# Mutating a minibinder against a GNAT family N-acetyltransferase

The target is a GNAT family N-acetyltransferase.

Target sequence: MKFIITRAIDIEDEKLKIVKLKIKHIIDLNKSNDPFLIYGKIIPIFDGSDWIIREQISKSSYEKQYAVDDINASEYIENENKAVFLSYLEKKCVGQIRVRKNWNGYCLIEDISVSQDHRRQGIGRALIQKAIEWAKEKKLGGLMLETQDNNLSACRFYFNVGFKIGAVDTMLYANTEHSNEKAVFMYYRF

Starting binder: SKSERFKKQIKILEKELEQAIKLYIKAEESGDANPEIIKQLKKLILKLFQKLQKVAKKLQKEEQN

Co-folded model of the target and the binder:
């Protein structure tokens, strides 16, 4: 029988733990929503059959931070169709992933974040693995998410994990302060 | 400033939330706790967190402008 410790994704066996959200963890929600750098973008081109993806690096960079979500946290504790997983290093919450069953039979990743100081240490991949396990337990057909073309680090991360572009929406953000960004819908099929 | 008021409010809410969580954990560990007390502590924790999220959202908007 596996113990909860043996399910932890191992950067160092006894340091990184990933737990499902319970009421006692609620204060740590969204603590890992740090700014990230915008320094380039992907240029996805659909040729009628496949997506061809180029990168464009900007001369300058700037910081962006996602808006704080006003969520009903009890829905992620008490609802079998929603979940949050939190990653901890030595009692510090350093990442989160929030998921739900989506209408189209995918697990929707509503949010994934890793604290700025702990990026590129495998935490994001470990959180995705938890989402995969949850989605398979719920008998879903894969994962899906929406990101932005100019979040180049996230795009590279998702491609590296095995996500593929399913769609690009050039108009989704047009009436917002982010009208120069394109929405990129990415999928990881089982 | 509005930003400093929000920051102060966040600190107060975080202290209250930490205390409520400590009480909840203690009640669950005791094994003797009245189920209604545990229910009320959960309700309080969720309410405090909802308020904390709203203030955090306001602070984020204020600092963007």
């Amino acid at each position: 029988m596996k113990f909860i410790i043996t399910r932890a994704i191992d950067i160092e066996d006894e340091k990184l733990k990933i737990v499902k959200l319970k009421i006692k963890h609620i204060i740590d929600l969204n603590k890992s929503n740090d700014p990230f750098l915008i320094y380039g973008k992907i240029i996805p081109i659909f040729d009628g059959s496949d997506w061809i993806i180029r990168e464009q690096i900007s001369k300058s960079s700037y910081e962006k931070q996602y808006a704080v979500d006003d969520i009903n946290a009890s829905e992620y504790i008490e609802n079998e169709n929603k979940a949050v997983f939190l990653s901890y290093l030595e009692k510090k919450c350093v990442g989160q992933i929030r998921v739900r069953k989506n209408w189209n039979g995918y697990c929707l990743i509503e949010d994934i974040s890793v604290s700025q100081d702990h990026r590129r240490q495998g935490i994001g991949r470990a959180l995705i693995q938890k989402a995969i396990e949850w989605a398979k337990e719920k008998k879903l057909g894969g994962l899906m998410l929406e990101t932005q073309d100019n979040n180049l680090s996230a795009c590279r991360f998702y491609f590296n994990v095995g996500f593929k572009i399913g769609a690009v929406d050039t108009m989704l953000y047009a009436n917002t302060e982010h009208s120069n960004e394109k929405a990129v819908f990415m999928y990881y099929r089982f | 400033s509005k930003s400093e008021r929000f920051k102060k409010q966040i600190k107060i809410l975080e202290k209250e939330l930490e205390q409520a969580i400590k009480l909840y954990i203690k009640a669950e560990e005791s094994g003797d706790a009245n189920p209604e007390i545990i229910k009320q502590l959960k309700k309080l924790i969720l309410k405090l967190f909802q308020k904390l999220q709203k203030v955090a959202k306001k602070l984020q908007k204020e600092e963007q402008n």

All structures and binding effects here are computed, and none has been measured.

1. K57F leaves predicted affinity about where it was. Lys57, on the binder's second helix, only grazes the target's loop residues Val68 and Asp70, and phenylalanine just brushes Val68. The ring seems to find little to rest on, and the starting sequence remains the working design.

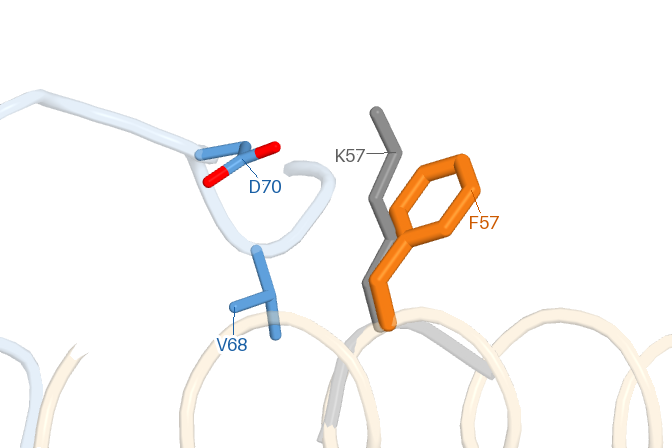
K57F near target Val68 and Asp70, with the old side chain in gray, the new one in orange and target residues in blue. Throughout, dashed lines are the polar contacts of just the one model drawn; the text goes by what most predictions agree on, which may be fewer bonds.

2. Q60L ranks worse. Near the end of the second helix, the binder's Gln60 hydrogen-bonds to the backbone of target Tyr66 and Val68 and lies against Ala67. Leucine touches Gln65 and Ala67, but its side chain cannot form hydrogen bonds, and the added packing is probably too small a return. Gln60 stays.

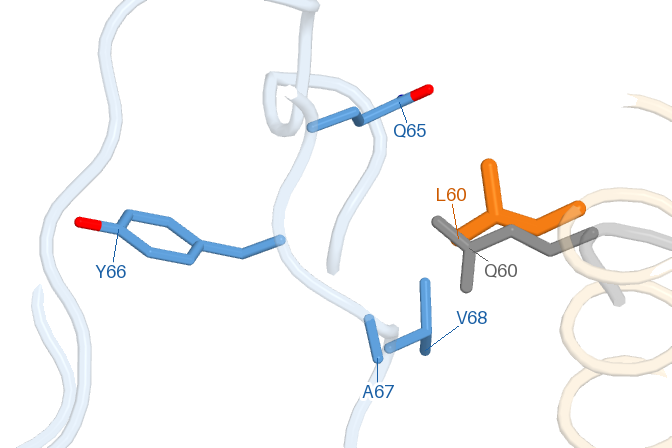
Q60L beside target Gln65, Tyr66, Ala67 and Val68.

3. Q60F comes out ahead in the prediction. Phenylalanine gives up the same hydrogen bonds as leucine, yet it lies along the target's Gln65, Tyr66 and Ala67. A broad, flat ring may cover enough of this loop to repay the loss where the smaller leucine does not. The Phe60 variant becomes the working design.

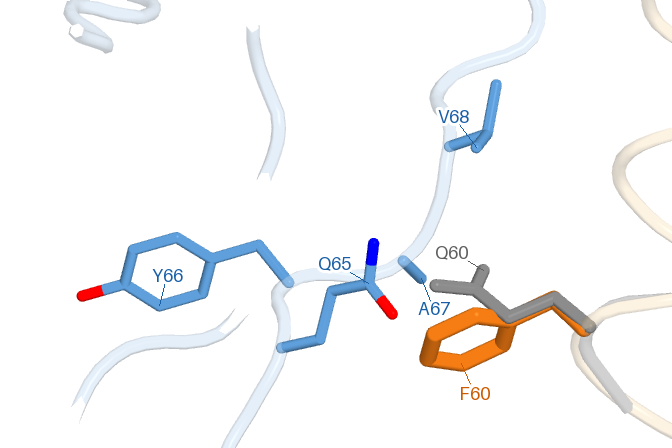
Q60F with the target loop from Gln65 to Val68.

4. E18D with I21M is expected to reduce affinity sharply. Both sit on the binder's first helix, where Glu18 and Ile21 meet target Ile27. The shorter aspartate makes no lasting contact, while methionine keeps target Lys24 but trades Ile27 for Ile23. The binder's Ile25 also loses touch with Lys24. Uncovering Ile27 is a plausible cause, though the two mutations cannot be separated, and neither is kept.

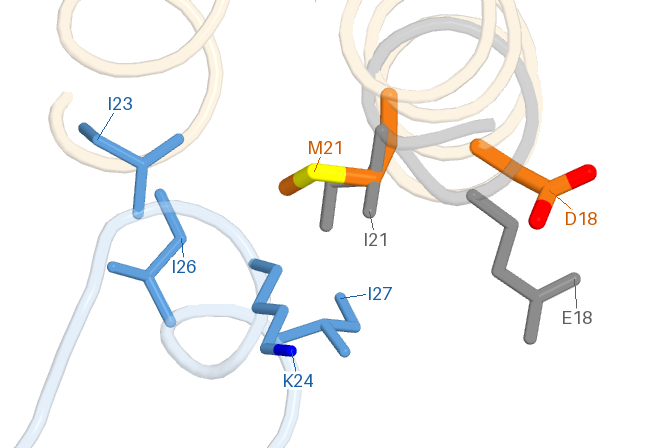
I21M and E18D facing target Ile23, Lys24, Ile26 and Ile27.

5. With E14L and K42R, the design falls far behind in the prediction. Beforehand, Glu14 on the first helix only skims target Ile27, and Lys42 on the second only skims Ile23. Afterward, the binder cannot be placed reliably on the target. Such faint contacts do not explain so large a drop, and both mutations are discarded.

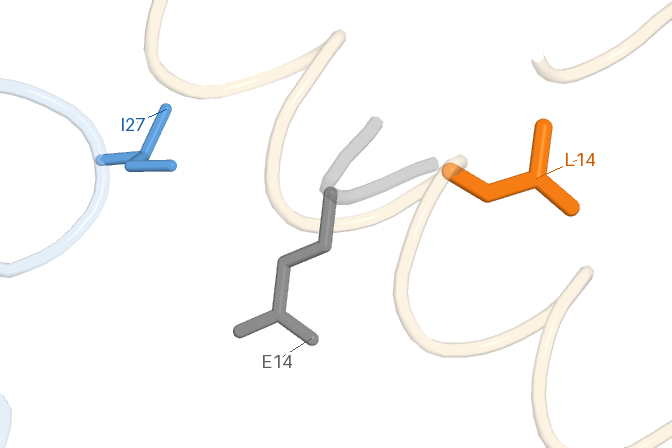
E14L next to target Ile27.

6. Predicted affinity is much lower with I21F. The binder's Ile21 nestles against Lys24 and Ile27 on a target helix, and with phenylalanine the binding arrangement becomes uncertain. This spot may be shaped closely around isoleucine, leaving no room for a rigid ring. The working design keeps Ile21.

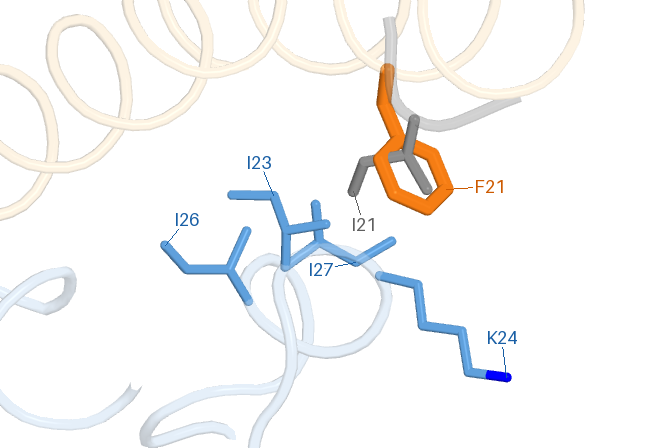
I21F among target Ile23, Lys24, Ile26 and Ile27.

7. Y24E combined with the reversion F60Q ranks far worse. Tyr24, on the binder's first helix, leans on target Ile23, which glutamate hardly reaches. Gln60 regains its backbone hydrogen bonds but gives up the ring's wider coverage of the loop. Design 3 suggests that the reversion accounts for part of the drop, and putting a charge beside a nonpolar side chain probably adds to it. Neither mutation is retained.

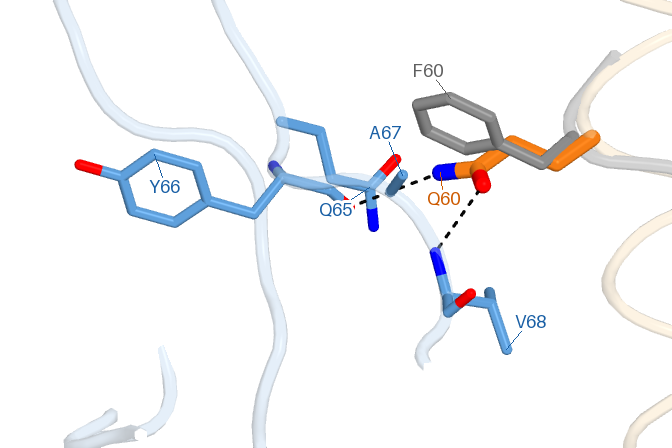
F60Q alongside target Gln65, Tyr66, Ala67 and Val68.

8. L17V plus F49M is predicted to be harmful. On the first helix, valine still reaches target Ile27, as leucine does. On the second, Phe49 spans target Ile26, Leu29 and Ala73, whereas methionine keeps only Ile26. The hydrogen bond from the binder's Gln53 to the backbone of target Ile71 also disappears. The contacts point toward the missing ring, but valine may share the cost. The working design is unchanged.

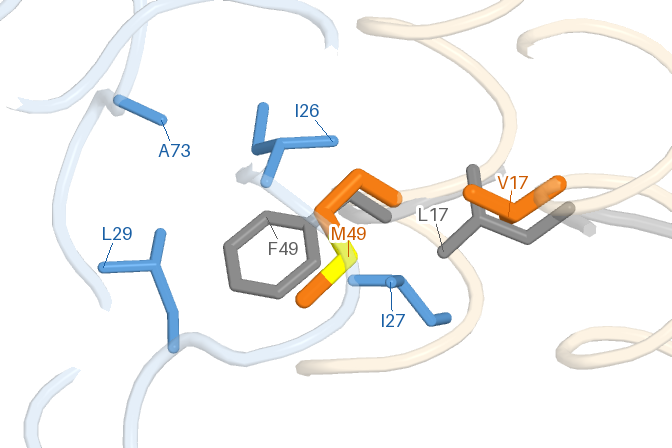
F49M and L17V with target Ile26, Ile27, Leu29 and Ala73.

9. L17E and I21L together leave the design far behind in the prediction. Glu17 still meets target Ile27, and Leu21 adds Ile23 to the existing contacts with Lys24 and Ile27. The binder's Ile45 and Leu46 even pick up target Ile26, so lost contacts are not the explanation. Burying a carboxylate against isoleucine may be costly, or leucine's different branching may fit poorly. The pair is set aside.

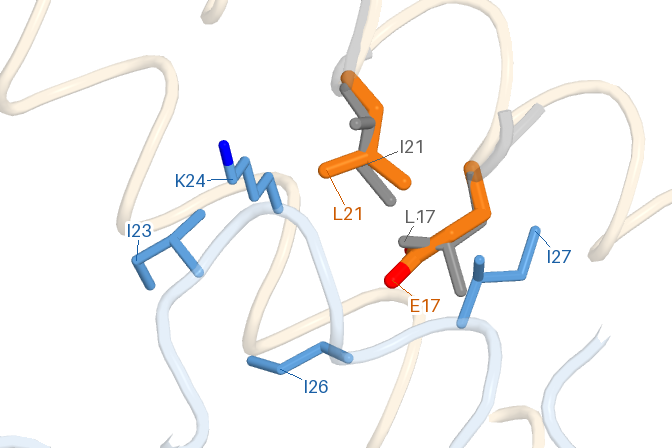
I21L and L17E opposite target Ile23, Lys24, Ile26 and Ile27.

10. E14Y is expected to reduce affinity greatly. The binder's Glu14 has only a glancing contact with target Ile27, yet tyrosine leaves the complex without a dependable structure. As in design 5, an acid gives way to a more hydrophobic residue, so the charge may matter in a way the contacts do not reveal. Glu14 stays.

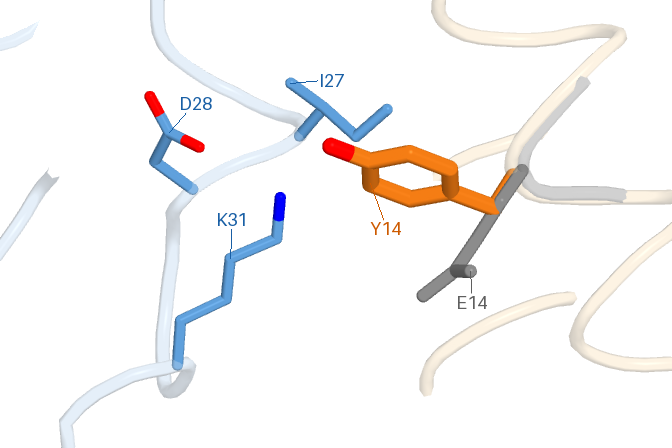
E14Y, overlaid on the working design's pose, near target Ile27, Asp28 and Lys31.

11. The design carrying I21D and F49I ranks much worse. The binder's Ile21 and Phe49 cover much of the target's nonpolar patch, including Ile26, Ile27 and Leu29, and without them no trustworthy binding position emerges. Aspartate brings charge to a greasy surface and isoleucine lacks the ring's reach, so either could be responsible. Both are dropped.

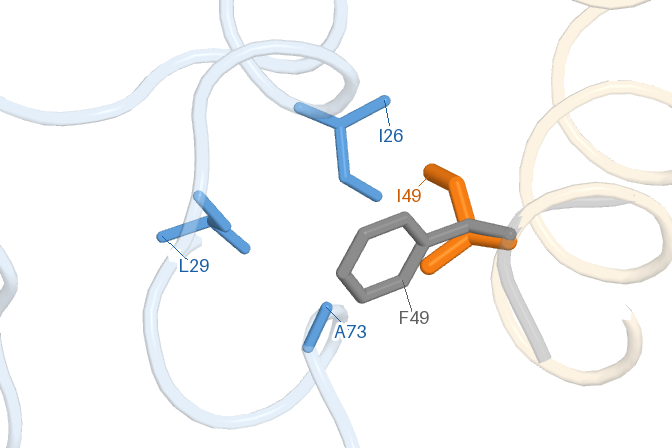
F49I, superimposed on the working design's pose, by target Ile26, Leu29 and Ala73.

12. L46Y with K57I is expected to enhance affinity. On the second helix, Tyr46 keeps leucine's contacts with target Ile23 and Ser74, extends to Ile26 and Ile77, and hydrogen-bonds to Glu78. Ile57 settles against target Val68 and Asp70, which lysine only grazes. Elsewhere, the binder's Leu17 and Ile45 gain target Ile26, and Lys42 closes onto Ile23. Tyrosine seems well suited to a nonpolar patch with an acidic rim, although the credit belongs to the pair. Both enter the working design.

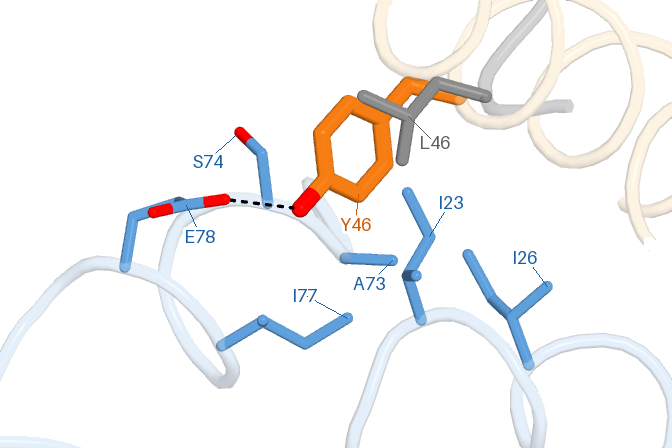
L46Y amid target Ile23, Ile26, Ala73, Ser74, Ile77 and Glu78.

13. K8A and Y24F are predicted to be harmless as a pair, with no clear gain. Position 8, early in the binder's first helix, makes no sustained target contact as lysine or alanine. Phe24 rests on target Ile23 just as tyrosine does. With the interface essentially the same, neither mutation is adopted.

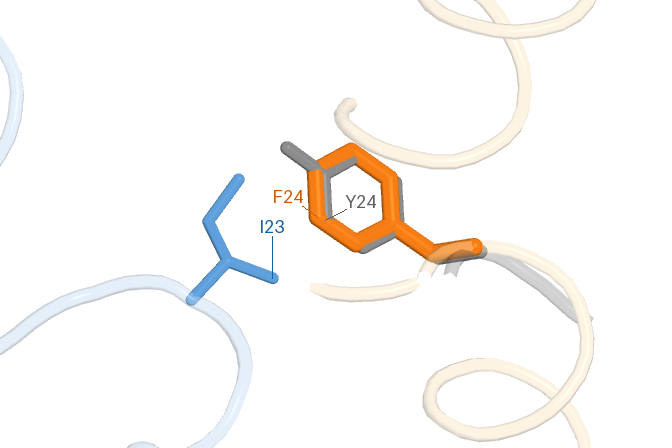
Y24F against target Ile23.

14. Y24F alone ranks level with the working design. The ring again lies on target Ile23, suggesting that the binder needs the nonpolar surface here more than the hydroxyl. That also fits the poor showing of the glutamate variant in design 7. Tyr24 is retained.

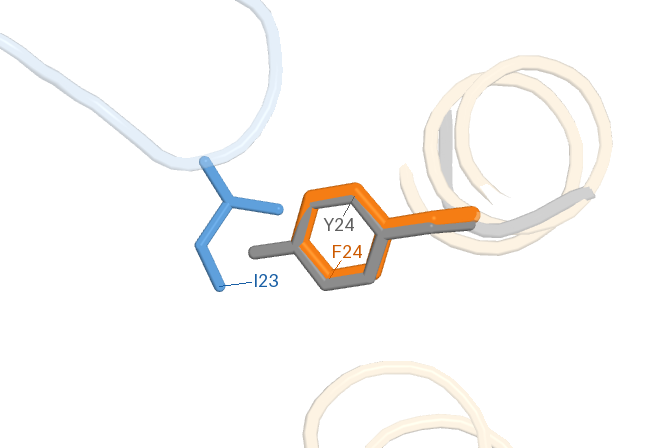
The single mutation Y24F beside target Ile23.

15. Predicted affinity hardly moves with I45V. On the second helix, valine preserves isoleucine's contacts with target Ile23 and Ile26, and the binder's Ile21 now reaches Ile26 too. A slightly smaller branched side chain appears sufficient, but it offers no advantage and Ile45 stays.

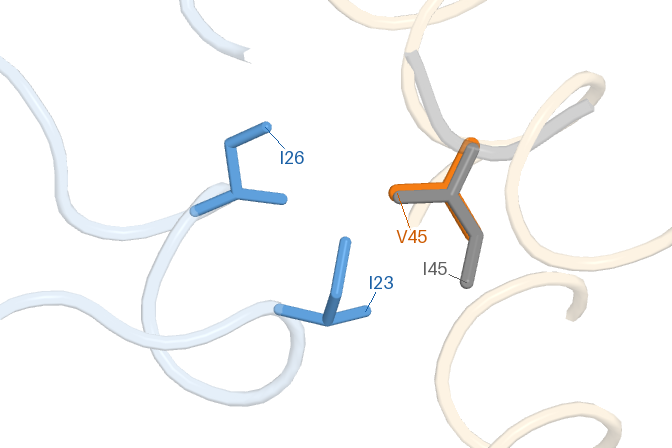
I45V facing target Ile23 and Ile26.

The best overall is design 12, which carries L46Y, K57I and Q60F and ranks better than the start, with a confidently predicted interface.

Final binder: SKSERFKKQIKILEKELEQAIKLYIKAEESGDANPEIIKQLKKLIYKLFQKLQKVAIKLFKEEQN

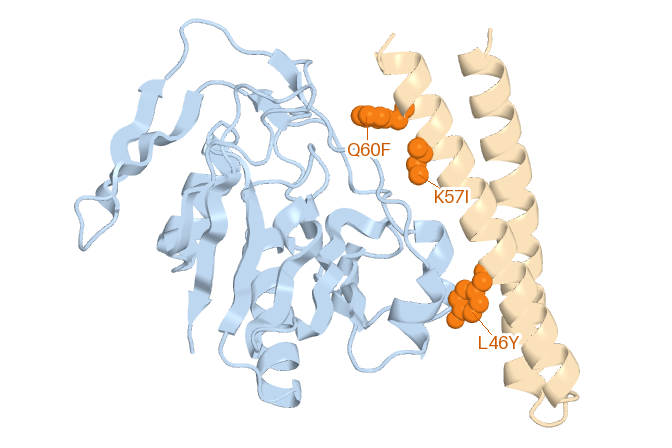
The final complex, with the target in pale blue, the binder in pale orange and side chains that differ from the start as orange spheres.

The predictions favor a binder that covers the target's Ile23, Ile26 and Ile27 with well-fitted nonpolar side chains. On the binder, that means leucine at 17, isoleucine at 21, tyrosine or phenylalanine at 24, and isoleucine or valine at 45. Phe49 extends the coverage to target Leu29 and Ala73, while Tyr46 adds Ile77 and a hydrogen bond to Glu78.

Along the target's loop, the favored binder has an aromatic ring at 60 and, in combination with Tyr46, isoleucine at 57. Polar residues complete this region: the binder's Gln53 hydrogen-bonds to target Asp70 and the Ile71 backbone, and Lys54 forms a salt bridge with Asp70.

The predictions argue against phenylalanine at binder position 21, leucine at 60 and tyrosine in place of Glu14. On the less direct evidence of paired mutations, they also disfavor acids at 17, 21 or 24, other replacements for Glu14 or Ile21, shortening Glu18, and removing the ring at 49.